# Reading a minibinder interface on a DUF2849 domain protein, mutant by mutant

The starting design here is a 93-residue minibinder, built of helices and loops, set against a DUF2849 domain-containing protein from Saccharibacter. Structures and outcomes alike are computed from modelled interfaces; nothing here has been measured in an experiment.

Target sequence: MKRLSHLSPDECVLLTAARLLDGRIVWRGQDGRWFDRVAQATCLTAEESAAALEEATAQAARQGVMGVYPVVARKGAPPQPVSMKEHIRAFGPTVHPEFSYAPQPEASS

Starting binder sequence: QSDFERLARRLRRVARRRGFEDPEDAYNLFYRAVVRVPGDDDDDEELNRLLDEAGKRDGGGISRAAFLSVALRLSDRTIERLLRRYRAFLRAR

Modelled complex:
């Protein structure tokens, strides 16, 4: 993937997906589990990411997630996705916790 | 007229749906269409560019106001595509 072919030393790869049950954004972390918070995401090297992506994609249906894909992030606690779209997926539309509300998904027709 | 009301009116037109009488519902629909569909999508170049610009101005994130401003600047074609993709995502779940 062209975005993964050249990482800066302070960058890593995260894996993200959507949870089938509620449509929430999830991040792959320890032991290949899926978490709601990007702080729990495993920071992968570019070398590690291809195998991890294959494994996560193969397990996705059993783990109740869909649409696994890689995201470039700056290392940190929590890691910081480099694109604004992925930053919003991780943290919501504001950096102020009192304004970071996002509506919960509900069943709709 | 507030920016929330402008977005609601625009979504009613583009989505050809009733039910955006509450402007907060329109904002929430647009937010979900942008963030809940997984995957890289080259068709989102306009959205990604505008979001990245807004994030740089806000200094490491994006306020609700800046996100709403991006929504109001998008072309009708991009908004329609986002809504179509979001509907497809909901069906696939």
């Amino acid at each position: 993937m062209k975005r993964l072919s050249h990482l800066s030393p302070d960058e890593c790869v995260l894996l993200t997906a959507a949870r089938l049950l509620d449509g929430r954004i999830v991040w792959r972390g320890q032991d290949g589990r899926w978490f709601d918070r990007v702080a729990q995401a495993t920071c992968l090297t570019a070398e590690e990411s291809a195998a991890a992506l294959e494994e996560a994609t193969a397990q996705a249906a059993r783990q109740g997630v869909m649409g696994v894909y890689p995201v470039v992030a700056r290392k940190g606690a929590p890691p910081q996705p480099v694109s604004m779209k992925e930053h919003i997926r991780a943290f919501g539309p504001t950096v102020h916790p009192e304004f970071s509300y996002a509506p919960q998904p509900e069943a709709s027709s | 007229q507030s920016d929330f009301e402008r977005l609601a009116r625009r979504l009613r037109r583009v989505a050809r749906r009733r039910g955006f009488e509450d402007p907060e519902d329109a904002y929430n629909l647009f937010y979900r269409a942008v963030v809940r569909v997984p995957g890289d999508d080259d068709d989102d170049e306009e959205l990604n560019r505008l979001l990245d610009e807004a994030g740089k101005r806000d200094g490491g994130g994006i306020s609700r106001a800046a996100f709403l401003s991006v929504a109001l600047r998008l072309s009708d074609r991009t908004i329609e595509r986002l809504l179509r993709r979001y509907r497809a995502f909901l069906r696939a779940r």

The binder sits over a target helix (M84 to R89), the neighbouring strands (around A18, I25 and Y69) and the loop from P93 to H96. Binder helix 2 supplies Y31, V35 and R36: Y31 lies against target I88 and P93, V35 touches I25, I88 and R89 while its backbone hydrogen-bonds to R89, and R36 rests on I25. On helix 3, L51 covers M84, K85 and I88, and the D52 side chain hydrogen-bonds to the backbone of M84. Loop residue P38 meets A18, G67 and Y69, D44 forms a salt bridge with K85, G60 makes a backbone hydrogen bond to H87, and I62 reaches M84, I88 and P93. Near the C-terminus, F89 contacts A18 and M66, and R93 holds the loop at L20 to G23. One awkward spot is binder R85, which sits close to target K85, positive near positive.

Each mutant below is compared with the current lead, meaning the best design up to that point.

## 1. L51K

L51K and predicted binding to the target: sharply downward. In the current lead, L51 on helix 3 lies against target M84, K85 and I88. With lysine there, the model no longer places the binder reliably, so no new contacts can be read. A likely reason is that a charged side chain suits greasy M84 and I88 poorly and adds a second positive charge near K85. The starting design stays in the lead.

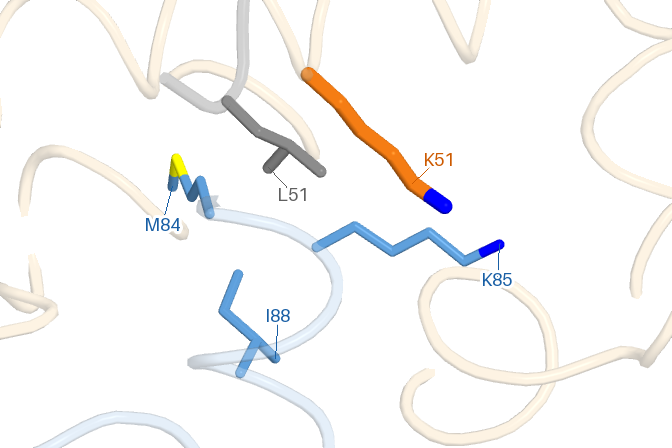
Close-up of L51K, with the old side chain in gray, the new one in orange and target residues M84, K85 and I88 in blue. Only one of the repeated predictions is pictured each time, with dashes for its possible hydrogen bonds; the text counts only contacts that most of the models share.

## 2. P38Y and D52L

For P38Y together with D52L, predicted binding to the target is far lower. P38 is a loop residue touching target A18, G67 and Y69; D52 uses its side chain to hydrogen-bond to the backbone of M84. The mutant has no dependable modelled placement. Leucine cannot make a side-chain hydrogen bond, which may contribute, but this pair doesn't show how much each substitution costs. Neither is kept.

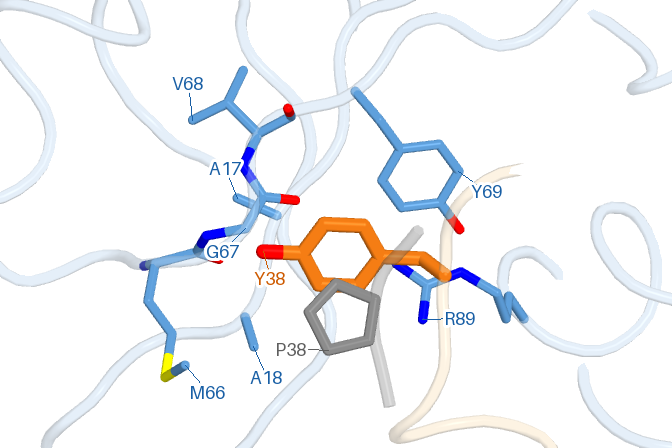
Close-up of P38Y, laid onto the earlier design's pose, with target residues including A18, G67 and Y69.

## 3. R93K

If R93K is made, predicted binding to the target is likely to be poorer. R93, near the binder's C-terminus, hydrogen-bonds to the backbone of target L20 and rests against L20, D22 and G23. K93 keeps only slight contact with those three residues, and the hydrogen bond is gone. Since lysine carries the same positive charge, charge alone probably isn't what arginine supplies here. The lead keeps R93.

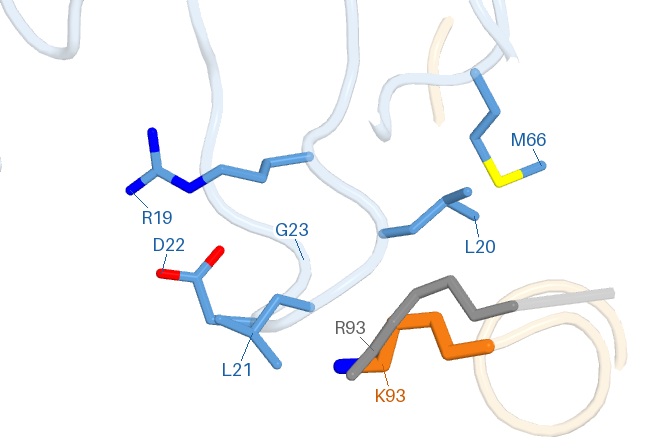
Close-up of R93K, with target residues including L20, D22 and G23.

## 4. V34L and R64E

In this model, V34L with R64E appears to leave the binder worse at binding the target. Both positions sit at the edge of the interface. Residue 34 on helix 2 has a glancing contact with target K85 before and after. On helix 4, R64 grazes P93, while E64 grazes V95 instead. These small changes don't explain the drop, and the pair can't be separated. The lead is unchanged.

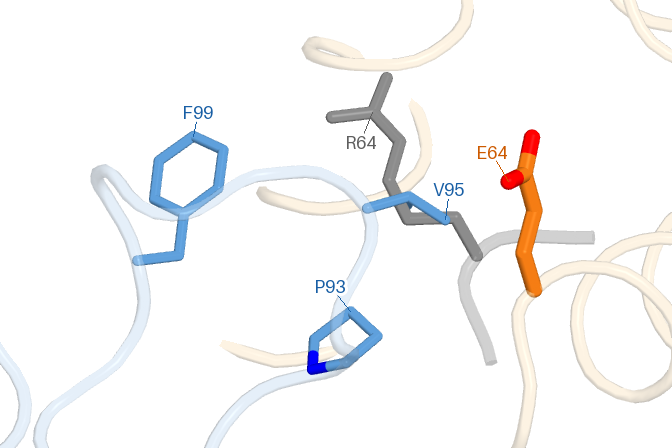
Close-up of R64E, with target residues P93, V95 and F99.

## 5. L90H

In the L90H variant, the modelled bond with the target is about as strong as in the current lead. L90 is on helix 5 but has no steady contact with the target, and neither does H90. With no contact to lose, an even result is unsurprising. The substitution isn't carried forward.

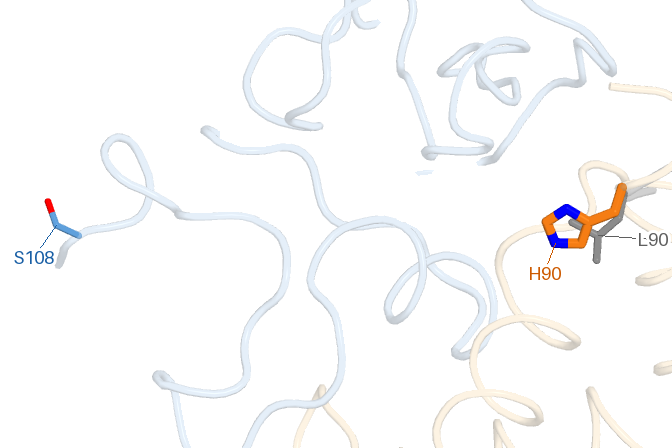
Close-up of L90H, with target residue S108.

## 6. L51I and A92G

In terms of binding the target, L51I with A92G presumably makes the binder far inferior to the current lead. I51 still touches target M84 but loses L51's contacts with K85 and I88. At the end of helix 5, A92 has a slight contact with M66, and G92 has a slight one with L20 instead. The narrower reach of I51 may matter, though the two substitutions come together and the blame can't be assigned. L51 and A92 stay.

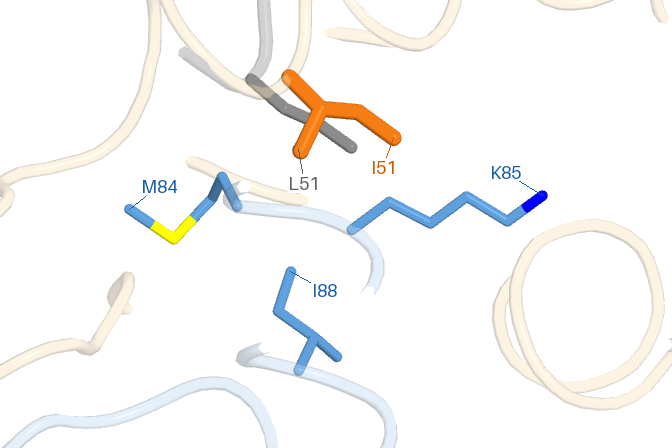
Close-up of L51I, with target residues M84, K85 and I88.

## 7. Y31F and R36A

Y31F with R36A and predicted binding to the target: upward. F31 keeps Y31's contacts with target I88 and P93, but without the hydroxyl. R36 rests on I25, whereas A36 only grazes A18 and R89. One plausible reading is that a purely nonpolar ring suits the I88 and P93 surface; the pair doesn't reveal which substitution helps. Both are carried forward, so the current lead now has F31 and A36.

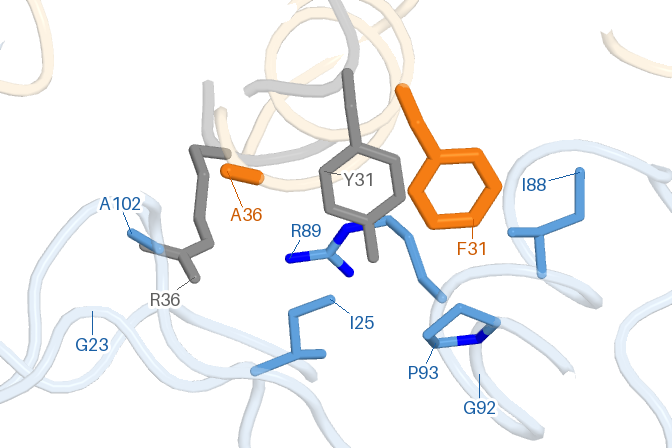
Close-up of Y31F and R36A, with target residues including I25, I88, R89 and P93.

## 8. R17N and G60I

For R17N together with G60I, predicted binding to the target is lower. R17 is in a loop without steady target contact, and N17 is no different. G60, in another loop, makes a backbone hydrogen bond to target H87; I60 makes no steady contact at all. Losing that bond may account for some of the drop, but the pair leaves this unproven. The lead keeps R17 and G60.

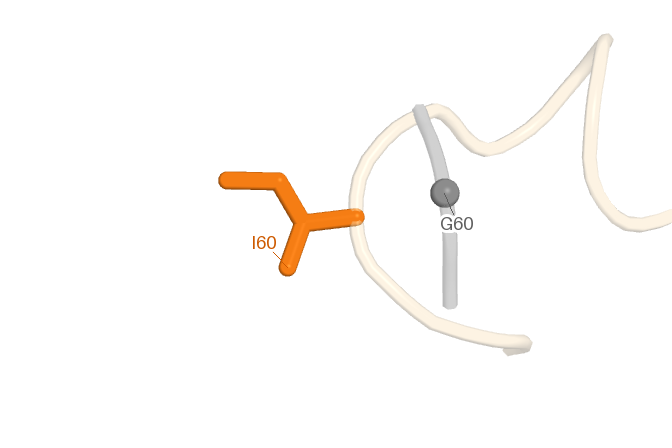
Close-up of G60I, with the old binder laid onto the new pose and no target residue close enough to be drawn.

## 9. F89L

If F89L is made, predicted binding to the target is likely to be poorer. F89 on helix 5 touches target A18 and M66; L89 keeps only M66. The pose also shifts: V35 loses I88, and P38 loses A18 and G67. In return, V37 gains a backbone hydrogen bond to K85 and D40 touches Y69. The smaller, non-aromatic side chain probably fills this spot less well. F89 stays in the lead.

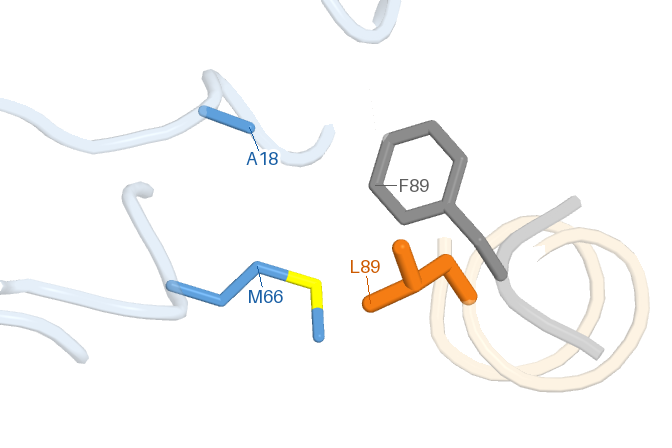
Close-up of F89L, with target residues A18 and M66.

## 10. V35I and Y86V

In this model, V35I with Y86V appears to leave the binder far worse at binding the target. I35 on helix 2 retains V35's contacts with target I88 and R89 and the backbone hydrogen bond to R89. Residue 86 on helix 5 has no steady contact either way. The pose shifts, with A36 gaining a backbone hydrogen bond to R89, D41 touching M1 and R93 losing G23. These contacts don't explain so large a drop. Neither substitution is kept.

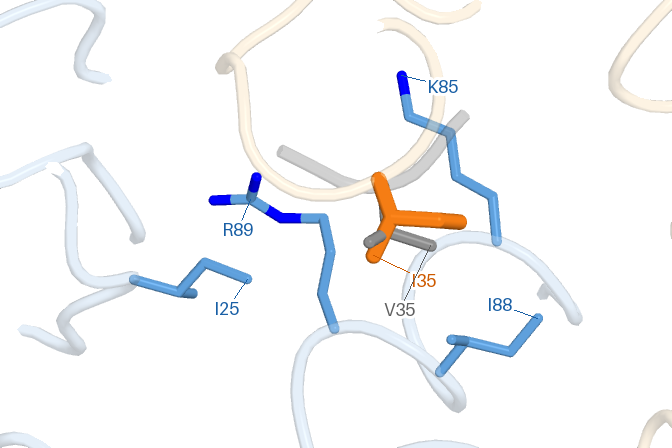
Close-up of V35I, with target residues I25, K85, I88 and R89.

## 11. D52Y

In the D52Y variant, the modelled bond with the target is far weaker than in the current lead. D52 on helix 3 hydrogen-bonds through its side chain to the backbone of target M84. With Y52, the model gives no trustworthy placement, so no replacement contact can be claimed. The bulky aromatic ring is probably a poor stand-in for a small, charged side chain. D52 remains.

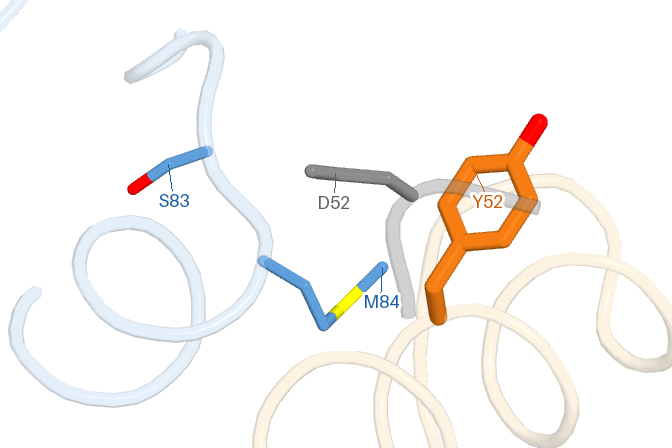
Close-up of D52Y, with target residues S83 and M84.

## 12. N48D

In terms of binding the target, N48D presumably makes the binder about on par with the current lead. N48 on helix 3 grazes target K85, and D48 does the same. A negative charge near a lysine sounds attractive, but the contact is probably too slight for it to count. The lead keeps N48.

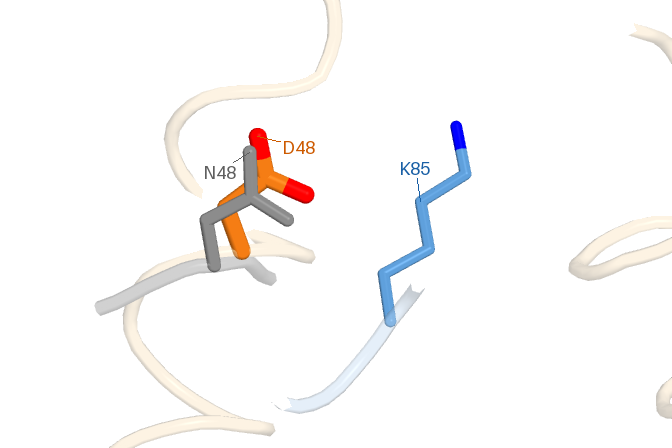
Close-up of N48D, with target residue K85.

## 13. I62K and Y86F

I62K with Y86F and predicted binding to the target: sharply downward. In the current lead, loop residue I62 rests on target I88; K62 has no steady contact. Residue 86 touches nothing steadily in either form. The pose shifts too, with R32 gaining Y101 and R93 losing L20. A charged lysine is likely a poor replacement for a greasy side chain facing I88, though Y86F was made alongside it. Both are dropped.

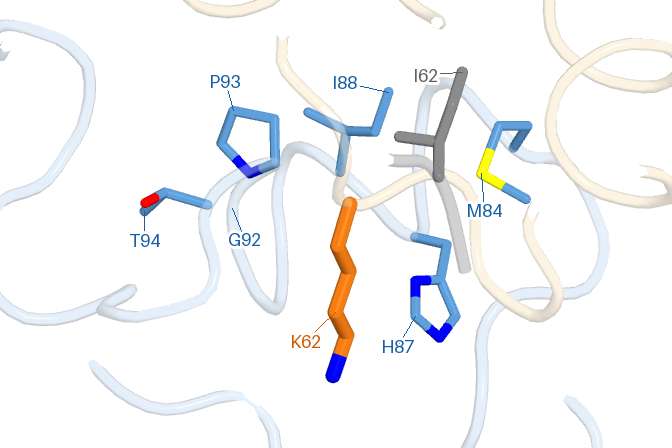
Close-up of I62K, with target residues including M84, H87, I88 and P93.

## 14. R32E

For R32E, predicted binding to the target is higher. R32 on helix 2 only grazes target Y101. E32 instead lies against V95 and hydrogen-bonds to H96. The pose shifts, bringing N28 and F31 onto V95 and giving A36 a backbone hydrogen bond to R89. The new polar partnership with H96 probably helps, alongside the wider resettling of helix 2. E32 is carried forward, joining F31 and A36 in the current lead.

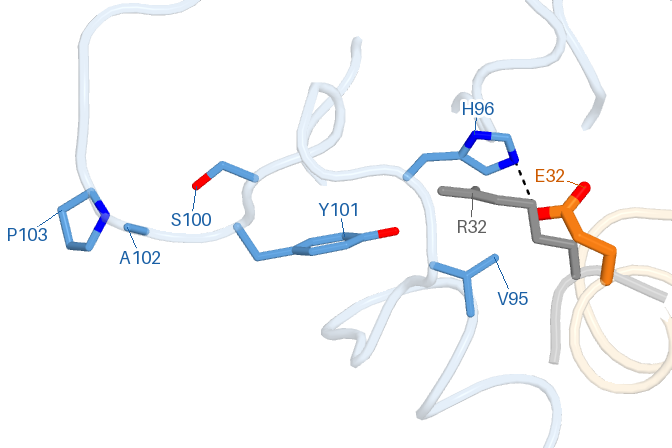
Close-up of R32E, with target residues including V95, H96 and Y101.

## 15. G39N

If G39N is made, predicted binding to the target is likely to be comparable. Loop residue G39 grazes target Y69 and K85; N39 makes fuller contact with Y69. As the pose shifts, V34 and V37 gain backbone hydrogen bonds to K85 and V35 gains I25. Against that, V35 loses I88, A36 loses its bond to R89 and P38 loses A18. The gains and losses may roughly cancel. G39 stays.

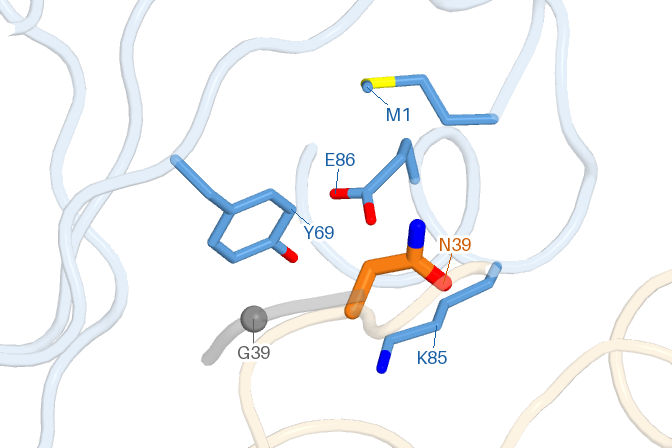
Close-up of G39N, with target residues M1, Y69, K85 and E86.

## 16. V35T and G39N

In this model, V35T with G39N appears to leave the binder worse at binding the target. T35 keeps the backbone hydrogen bond and contact with target R89 but loses I88. N39 touches Y69 and hydrogen-bonds to K85. Elsewhere, F67 gains I88 and R93 gains M66, while N28 and E32 lose V95 and A36 loses its bond to R89. Because G39N alone is about even, the drop points to V35T, perhaps because threonine is more polar than valine. The lead keeps V35 and G39.

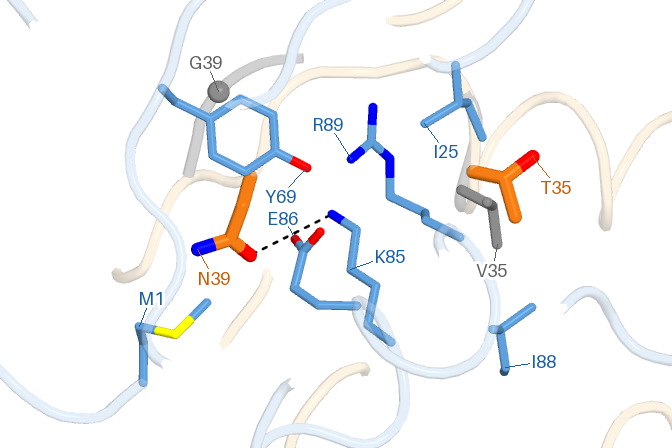
Close-up of V35T and G39N, with the old binder laid onto the new pose and target residues including Y69, K85, I88 and R89.

## 17. R16G and E21R

In the R16G and E21R variant, the modelled bond with the target is about as strong as in the current lead. Both are loop positions without steady target contact, before or after. Even reversing the charge at 21 makes little predicted difference, probably because no target residue is engaged there. Neither is carried forward.

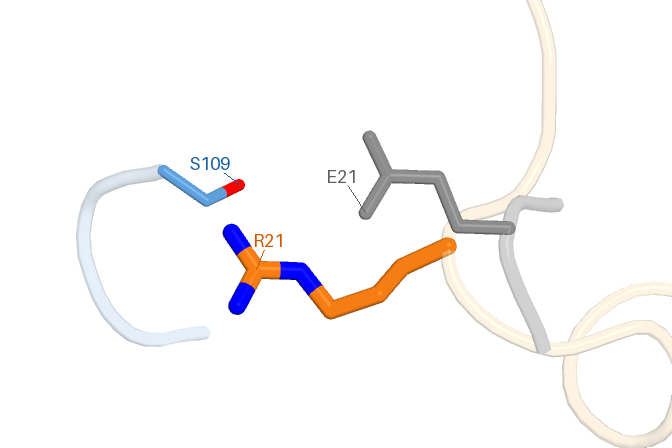
Close-up of E21R, with the old binder laid onto the new pose and target residue S109.

## 18. D43E

In terms of binding the target, D43E presumably makes the binder far inferior to the current lead. Neither D43 nor E43, in the loop before helix 3, has steady target contact, and the charge is the same. Elsewhere, A36 loses its backbone hydrogen bond to target R89 and P38 loses A18, while D41 gains M1. Those losses may contribute, but they don't fully explain so large a drop. D43 stays.

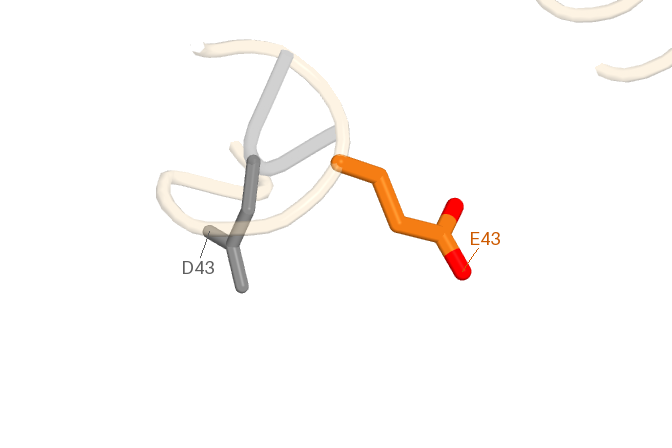
Close-up of D43E, with no target residue close enough to be drawn.

## The overall best design

The overall best is the R32E mutant, which also carries Y31F and R36A. It is predicted to bind better than the starting design, and its modelled interface is confident.

Final binder sequence: QSDFERLARRLRRVARRRGFEDPEDAYNLFFEAVVAVPGDDDDDEELNRLLDEAGKRDGGGISRAAFLSVALRLSDRTIERLLRRYRAFLRAR

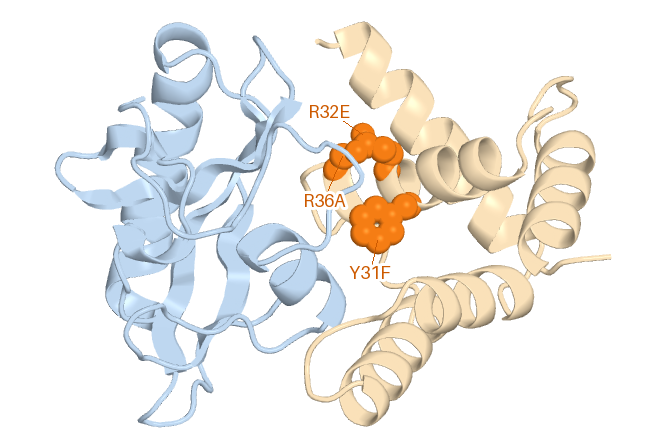
The whole final complex, with the target in pale blue, the binder in pale orange and the side chains that differ from the start as orange spheres.

## What this target wants from a binder

The predictions favor a nonpolar centre over target I88, with polar contacts around it. On helix 2, position 31 suits an aromatic ring against I88, P93 and V95; phenylalanine is in the best design, though its benefit was never separated from R36A. Position 35 favors valine: threonine appears costly, and isoleucine does badly in a pair the contacts don't explain. At 32, glutamate is favored for its contacts with V95 and H96.

On helix 3, position 51 favors leucine over M84 and K85. Lysine there is predicted to be very damaging, and isoleucine also fares badly, though alongside A92G. Position 52 wants aspartate to hold the backbone of M84: tyrosine fails alone, and leucine fails in a pair.

Around the edges, F89 is favored over leucine against A18 and M66, and R93 over lysine at the L20 to G23 loop. G60 and I62 look worth keeping, for the backbone bond to H87 and the nonpolar contact with I88, but both were tested only in pairs. The same caution applies to P38.

What to avoid is lysine facing M84 and I88, and the loss of D52's hydrogen bond. Positions without target contact are not automatically free: L90H and the R16G and E21R pair are neutral, yet D43E is predicted to be far worse. Binder R85 still sits near target K85, an unfavorable pairing that none of these mutants tests.